Substitutions in a minibinder against a barstar family protein

The target was a barstar family protein from Lactobacillales: MEIEQVNSQEANEVKRNLSNDNYFVAEIDGKKINTLEEYMKEIIRIFHFPEGLFKNFNNFDSYDDWMTDLSWLSEKGWVDKRNKGYVLFIYNFDEMMKDDPKIKNKIIYYFEESIIPFWQDEVEHVVVDGKAKIFKVFIVKNR

The starting design was a minibinder of 64 residues: MFKARIKFLERLIDSFRERGGIPPELQAILEASEDFLENVDENDPKGFYERFYSLKRRYRPFYI

This is the structural model for those sequences.
């Protein structure tokens, strides 16, 4: 369950099905994201980070630490604690951070090498009563 | 699998030690991390991930 590329029609169908099936669904419009700080602020907004929880917007290891936690989502009622997982749609990905492909690649690296494996494979070893969950990232292409 | 997390922790340790100005609390975490890496039991995934994430979470106050 790696990062997957889809077109707009496929994304809409997946999103509709997942929202009806006890998933946490989040969306980023890549056209609005030009810098790492803007990415991090958007993540804070769409994943409902408590105020003040994450302030070091240039620190990927801090970001990773919270993205492999997400405990506030169920604690504050944004998702049922028995949710099946988390799904992120990144629309207009080619336009996201187009002047900084290294940062964009690093965002993908942390999803592939840390965040997704934690939820899919590792969480059941770490969290009391933890169950594997889906963490899925869809890259949405207009074509 | 363990290789990616071992490398992650090694890089994290290096990044903090290169910064300097290490308070005693952080020094203890770094030393515990180094000891953990010297004593990995590849036949105990549960123990590995429990310890790895226990250590990783302790760095929370020290990110800049």
């Amino acid at each position: 369950m790696e990062i997957e590329q889809v077109n707009s029609q496929e994304a809409n169908e997946v999103k509709r099905n997942l929202s009806n099936d006890n998933y946490f669904v989040a969306e980023i419009d890549g056209k609005k994201i030009n810098t790492l700080e803007e990415y991090m602020k958007e993540i804070i907004r769409i994943f409902h980070f408590p105020e003040g929880l994450f302030k070091n917007f240039n620190n990927f290891d801090s970001y990773d630490d919270w993205m492999t936690d997400l405990s506030w989502l169920s604690e504050k009622g944004w998702v049922d604690k028995r949710n099946k997982g988390y799904v992120l749609f990144i629309y207009n990905f080619d336009e996201m951070m187009k002047d900084d492909p290294k940062i964009k690649n690093k965002i993908i690296y942390y999803f592939e090498e840390s965040i997704i494996p934690f939820w899919q494979d590792e969480v059941e070893h770490v969290v009391v009563d933890g169950k594997a969950k889906i963490f899925k990232v869809f890259i949405v292409k207009n074509r | 699998m363990f290789k990616a997390r071992i490398k992650f922790l090694e890089r994290l340790i290096d990044s903090f030690r290169e910064r300097g100005g290490i308070p005693p609390e952080l020094q203890a975490i770094l030393e515990a991390s180094e000891d953990f890496l010297e004593n990995v039991d590849e036949n105990d995934p549960k123990g590995f991930y429990e310890r790895f994430y226990s250590l990783k979470r302790r760095y929370r106050p020290f990110y800049i």

The site on the target had an acidic stretch, with Asp61, Asp64, Asp65 and Asp69 around Trp66, and a more mixed surface formed by Tyr110, Ser114, Phe118, Glu122, His125 and Val126. The binder met it with helices 1 and 3, while its C-terminal tail reached the target loop carrying Asn56 and Asn59.

All structures and effects on binding were computed, not measured. Each mutant was made from the best design so far, the template, and compared with it.

The first mutant was A28E/Y53F. Binder Ala28, in helix 2, had no stable contact with the target, whereas Tyr53, in helix 3, lay against target Phe118, Glu122 and Val126 and hydrogen-bonded to Glu122. The double substitution severely compromised predicted affinity. Phe53 kept the packing but lacked the hydrogen bond, and Glu28 stayed out of the interface. The missing hydroxyl was a plausible cause, though an indirect effect of Glu28 could not be excluded.

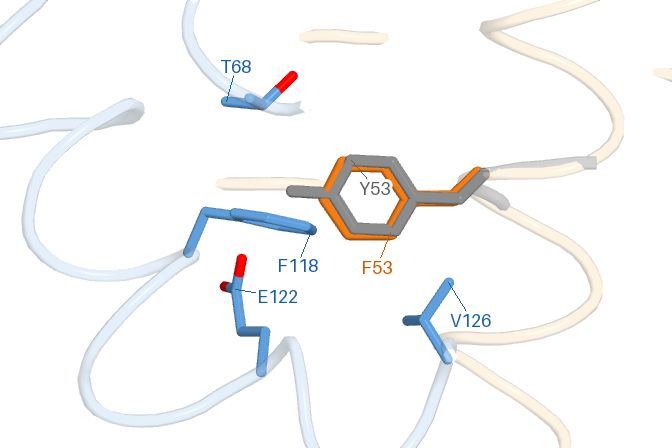
Y53F near target Thr68, Phe118, Glu122 and Val126, with the old side chain in gray, the new one in orange and target residues in blue. These views use one predicted model apiece and draw its polar contacts as dashes; only those that persist from model to model count as bonds in the text.

F8Y/Y63I changed binder Phe8, which rested on target Tyr110, and tail residue Tyr63, which covered target Asn59, Asp61 and Ser62 and bonded to Asn56 through its own backbone. In the prediction, the pair seemed to hurt binding badly. The mutant could not be placed reliably on the target. A short, branched isoleucine may have been a poor replacement for the broad tyrosine ring.

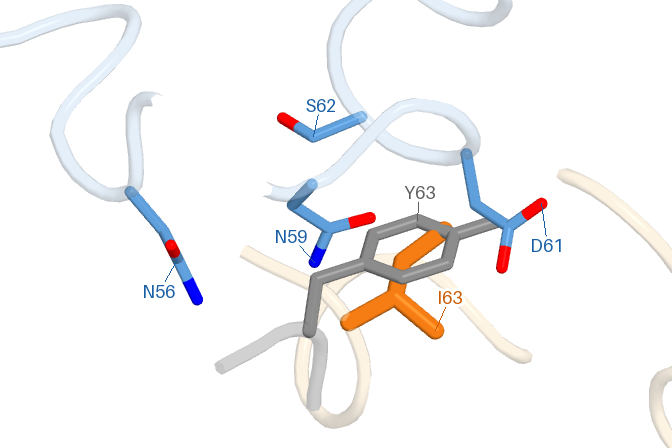
Y63I with target Asn56, Asn59, Asp61 and Ser62.

Y49S/Y53F removed the Tyr53 hydroxyl that bonded to target Glu122 and also replaced binder Tyr49, which leaned on target Glu122 and His125 a helical turn away. This mutant's predicted engagement with the target faded. Ser49 hydrogen-bonded to Glu122 but no longer reached His125, and Phe53 kept only its packing. Binder Lys56 also lost its salt bridge to target Asp65, and Tyr63 let go of target Asn56 and Asn59, suggesting a disturbance that spread to the tail.

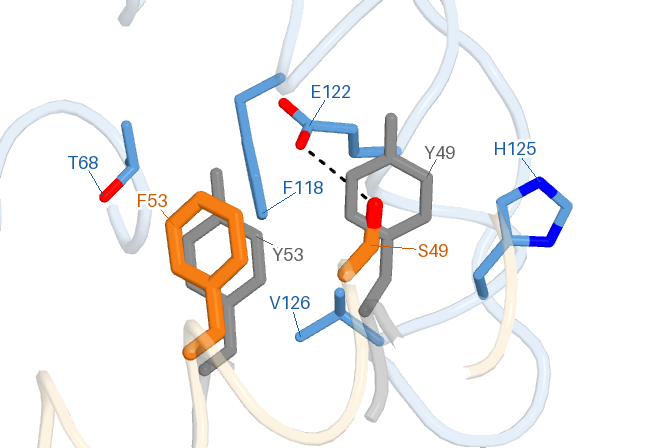
Y49S/Y53F with target Thr68, Phe118, Glu122, His125 and Val126.

In R11S/Y63I, the tail tyrosine on the target's Asn59 loop was replaced along with binder Arg11, which formed a salt bridge with target Asp61 and a hydrogen bond with Tyr110. As a variant of the template, it was predicted to be a far weaker binder. No trustworthy arrangement of the complex emerged. Both mutants containing Ile63 had fared badly, which cast suspicion on it, but losing the arginine's charge and reach may also have mattered.

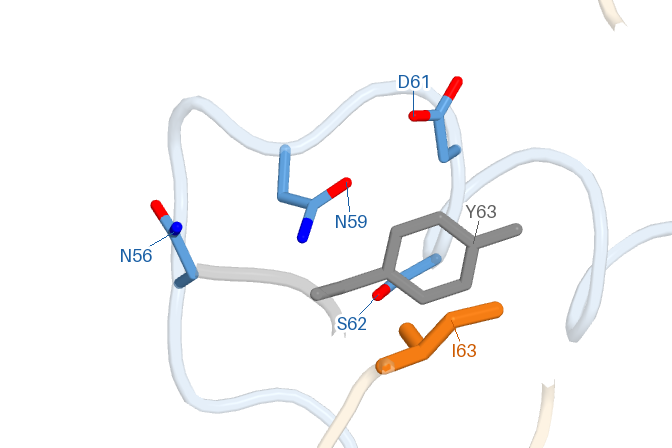
Y63I beside target Asn56, Asn59, Asp61 and Ser62.

R5Y/K56D altered a basic residue on each contacting helix. Binder Arg5 hydrogen-bonded to the backbone and side chain of target Ser114 and paired with Glu122, while Lys56 bridged target Asp64 and Asp65. With these substitutions, the design was expected to bind much less readily. Its position on the target was uncertain. Asp56 would have faced like charges, and Tyr5 could not form a salt bridge, so either might have been responsible.

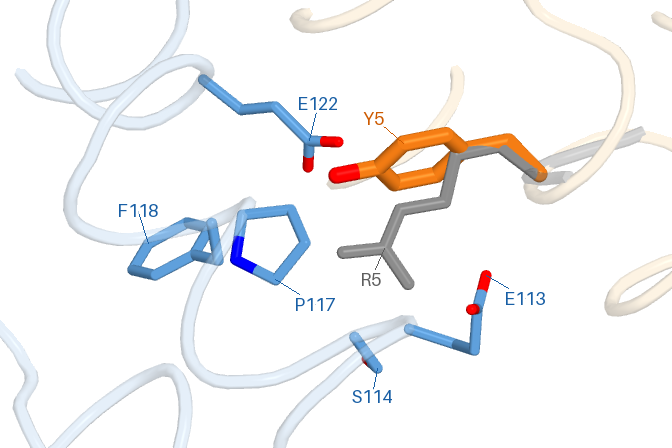
R5Y, laid onto the earlier design's pose, with target Glu113, Ser114, Pro117, Phe118 and Glu122.

I6E changed a residue of binder helix 1 that had no lasting contact with the target. Set against the template, the mutant was a far weaker binder in the prediction. Glu6 did not engage the target either, so the contacts offered no explanation. Perhaps the isoleucine supported the binder's own helical packing, or extra negative charge was unwelcome near an acidic target.

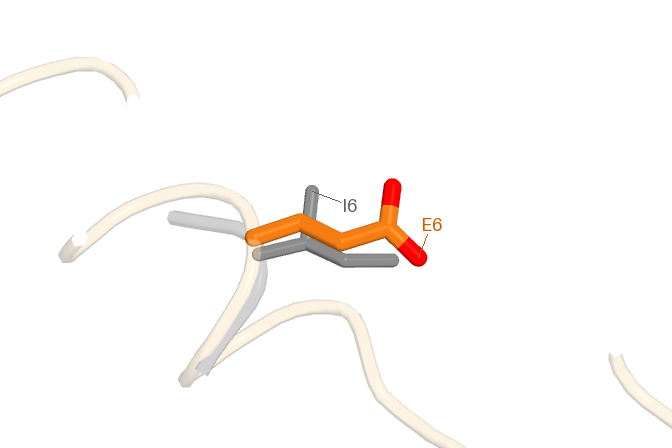
I6E, with no target residue close enough to be drawn.

K3S/E50R combined substitutions at binder Lys3, which had no regular partner on the target, and Glu50, which only grazed target His125 and Val126. The pair boosted predicted affinity and became the template. Ser3 remained free of the target and Arg50 brushed the same residues, so direct contacts did not account for the gain. A more positive helix 3 may have suited the acidic target, but neither substitution was tested alone.

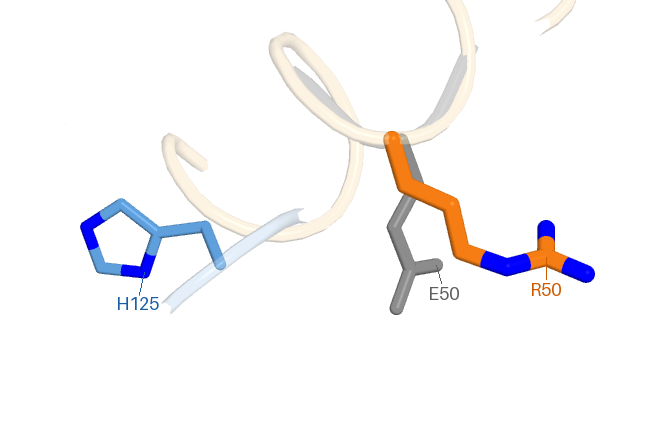
E50R with target His125.

P23S, made on this new template, replaced a binder loop proline that lay outside the interface. It seemed neutral for predicted binding and was not kept. Ser23 likewise made no stable target contact, and the loop apparently did not depend on proline's rigidity.

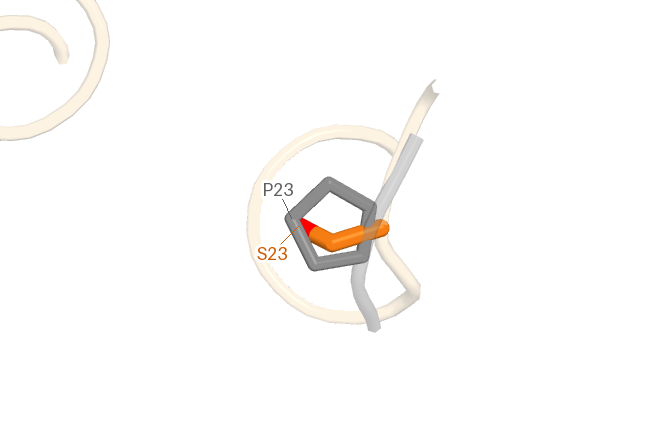
P23S, with no target residue near enough to show.

R57K exchanged one basic side chain for another in helix 3. Binder Arg57 formed a salt bridge with target Asp65 and hydrogen bonds to the Asp65 and Thr68 backbones and the Thr68 side chain. The mutant's modelled engagement with the target fell sharply. Lys57 held no persistent contact at all. Charge alone was evidently insufficient in this pose, probably because lysine's amine could not reproduce the reach and hydrogen-bond geometry of the flat guanidinium group.

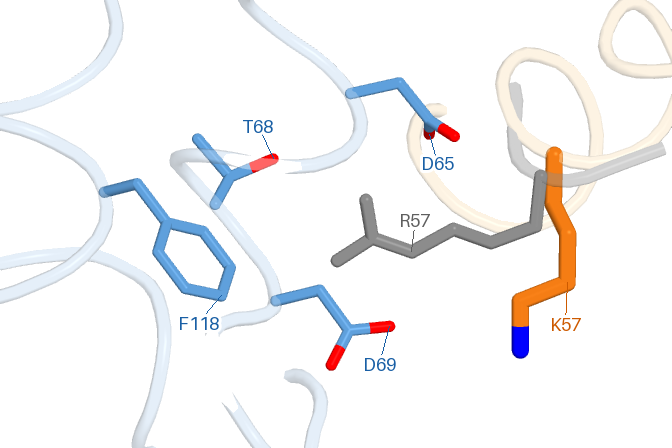
R57K with target Asp65, Thr68, Asp69 and Phe118.

Y53Q/R57L replaced both the binder ring lying on target Phe118, Glu122 and Val126 and the arginine holding target Asp65 and Thr68. As a variant of the template, it was computed to be a much weaker binder. There was no dependable pose to inspect. Glutamine lacks an aromatic face and leucine's side chain cannot hydrogen-bond, so helix 3 probably lost purchase on both parts of the site.

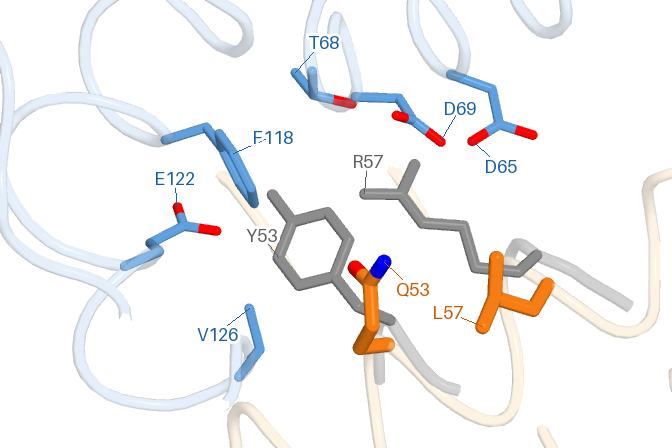
Y53Q/R57L with target Asp65, Thr68, Asp69, Phe118, Glu122 and Val126.

K56D/R60L involved binder Lys56, paired with target Asp64 and Asp65, and binder Arg60, which lay along target Asp65 and Trp66 and formed salt bridges with Asp65 and Asp69. So altered, the design was predicted to bind far less readily. The complex had no well-defined geometry. Trading these positive charges for an acid and a hydrocarbon likely spoiled the match to the aspartate cluster, though the share of each was unknown.

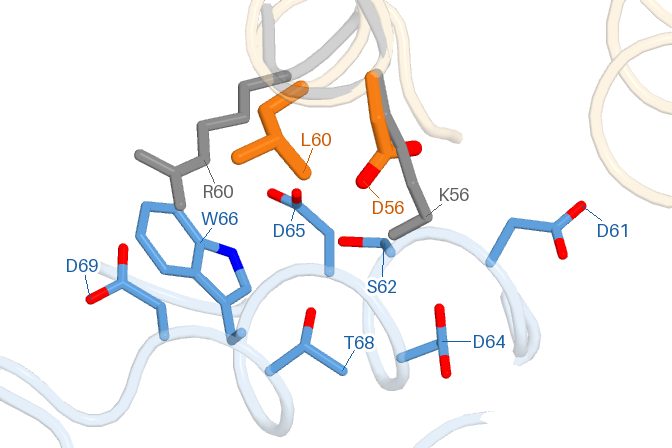
K56D/R60L, laid onto the earlier design's pose, with target residues including Asp64, Asp65, Trp66 and Asp69.

Y53F/R57Q kept a ring at binder position 53, where tyrosine bonded to target Glu122, and a polar group at 57, where arginine gripped target Asp65 and Thr68. Set against the template, this mutant was a far weaker predicted binder. Its placement was too uncertain for contacts to be read. The result agreed with earlier losses involving these positions, and a shorter, neutral glutamine was unlikely to do what lysine could not.

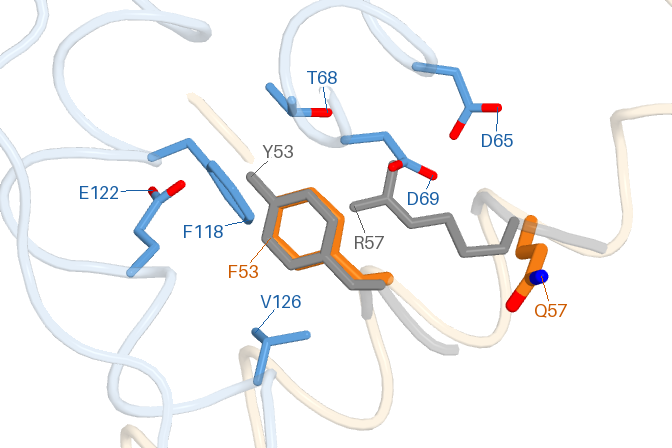
Y53F/R57Q with target Asp65, Thr68, Asp69, Phe118, Glu122 and Val126.

F8Y on its own added a hydroxyl to binder Phe8, which in the current template sat against target Asp61. The substitution left predicted affinity about the same and was not carried forward. Tyr8 hydrogen-bonded to Asp61 and rested on target Tyr110, and the new bond may simply have repaid the cost of removing water from the polar groups. This pointed toward Ile63 as the trouble in F8Y/Y63I, although the templates differed.

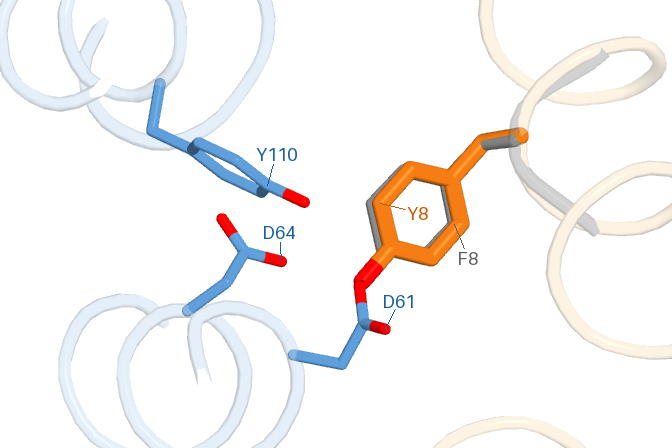
F8Y with target Asp61, Asp64 and Tyr110.

K56T/R57K shortened adjacent binder residues, the lysine bridging target Asp64 and Asp65 and the arginine bonded to Asp65 and Thr68. The combination appeared to hurt predicted binding greatly. Thr56 and Lys57 each only skimmed Asp65. Binder Tyr53 also stopped packing against target Glu122, and binder Ile64 lost its backbone bond to target Asn59. Since R57K alone had been very costly, the contribution of Thr56 could not be judged.

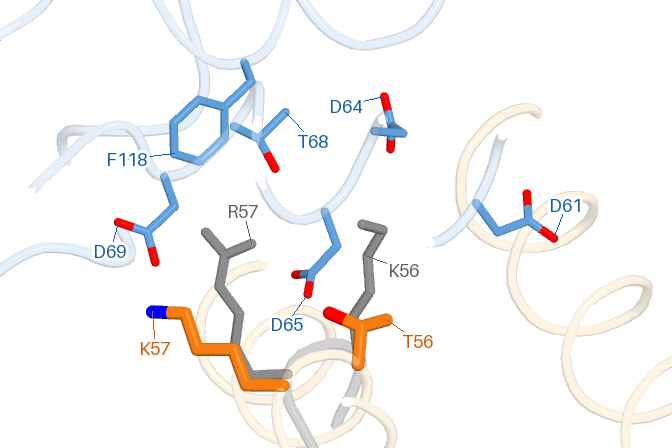
K56T/R57K with target Asp61, Asp64, Asp65, Thr68, Asp69 and Phe118.

Y49N put a small amide in place of the binder ring that leaned on target Glu122 and His125. The mutant's predicted engagement with the target strengthened, and it became the template. Asn49 made only glancing contact with target Glu122 and Val126, but the binder shifted on the site. Its Ala4 settled against target Pro117 and Phe118 and made a backbone hydrogen bond to Asp121, while its Arg5 left target Ser114. Removing the bulky ring may have allowed this new seating. Ser49 was also small, but it had been tried only alongside Y53F and on the earlier template.

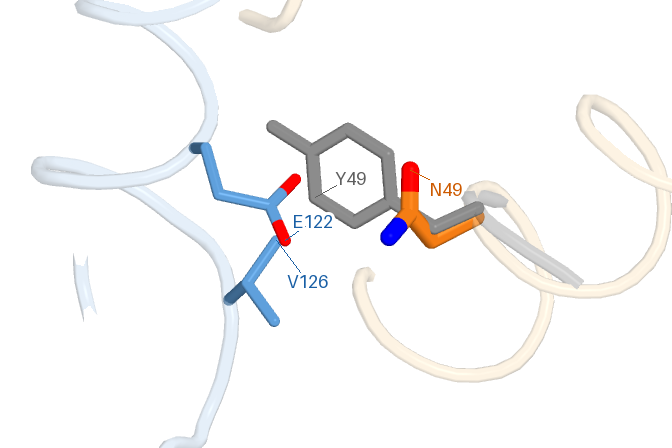
Y49N, with the old binder laid onto the new pose, beside target Glu122 and Val126.

F2K/A4I changed binder Phe2, which now lay against target His125, and Ala4, in its place by target Pro117, Phe118 and Asp121. As a variant of the template, it was expected to be a far weaker binder. No convincing pose was found. Isoleucine may have been too large for the alanine's niche, or lysine a poor substitute for the ring against His125, and the pairing left both possibilities open.

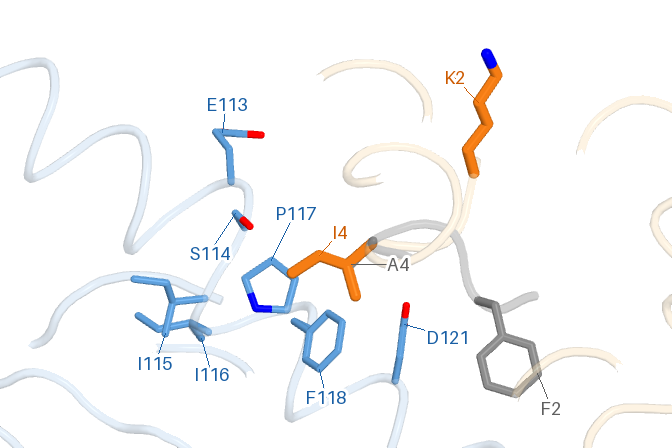
F2K/A4I, laid onto the earlier design's pose, with target residues including Ser114, Pro117, Phe118 and Asp121.

The best design overall carried K3S/Y49N/E50R: MFSARIKFLERLIDSFRERGGIPPELQAILEASEDFLENVDENDPKGFNRRFYSLKRRYRPFYI

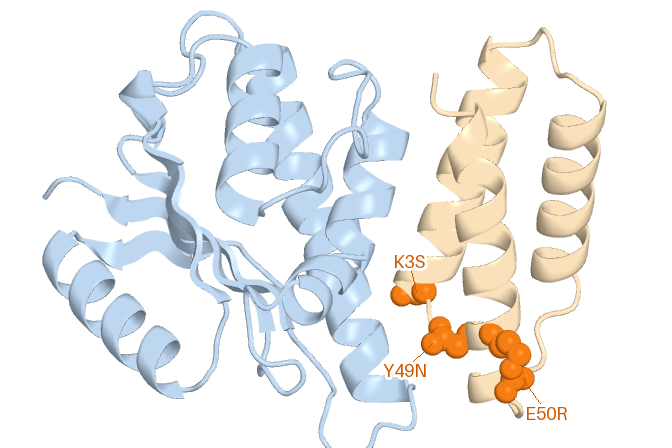
The whole final complex, with the target in pale blue, the binder in pale orange and side chains that differ from the start as orange spheres.

This design was predicted to bind far better than the starting one, and its interface was modelled with confidence. Across the mutants, the predictions favored basic side chains facing the target's acids. In the final complex, binder Arg5 paired with target Glu122, Arg11 with Asp64, Lys56 with Asp65, and Arg60 with Asp65 and Asp69, although these residues were only ever changed in double mutants. Binder Arg57 could not be replaced even by lysine in the earlier pose, but it was not among the contacts after the shift.

The predictions also favored close packing around target Phe118, supplied in the end by binder Phe52, Tyr53 and the small Ala4, together with Arg5 and Lys56. Other binder rings extended the interface, with Phe2 on target His125, Phe8 on Asp64 and Asp65, and Tyr63 on Asp61, Ser62 and Asp65. The tail's backbone held target Asn56 and Asn59. Binder position 8 accepted phenylalanine or tyrosine before the shift, position 49 did better with asparagine than tyrosine, and Ser3 and Arg50 were favored as a pair.

The changes to avoid, by these predictions, were glutamate at binder position 6 and the loss of Arg57. On the less direct evidence of paired substitutions, they also included removing or reversing the positive charges at the interface, replacing Tyr53 or Tyr63, and enlarging Ala4 while giving up the ring of Phe2.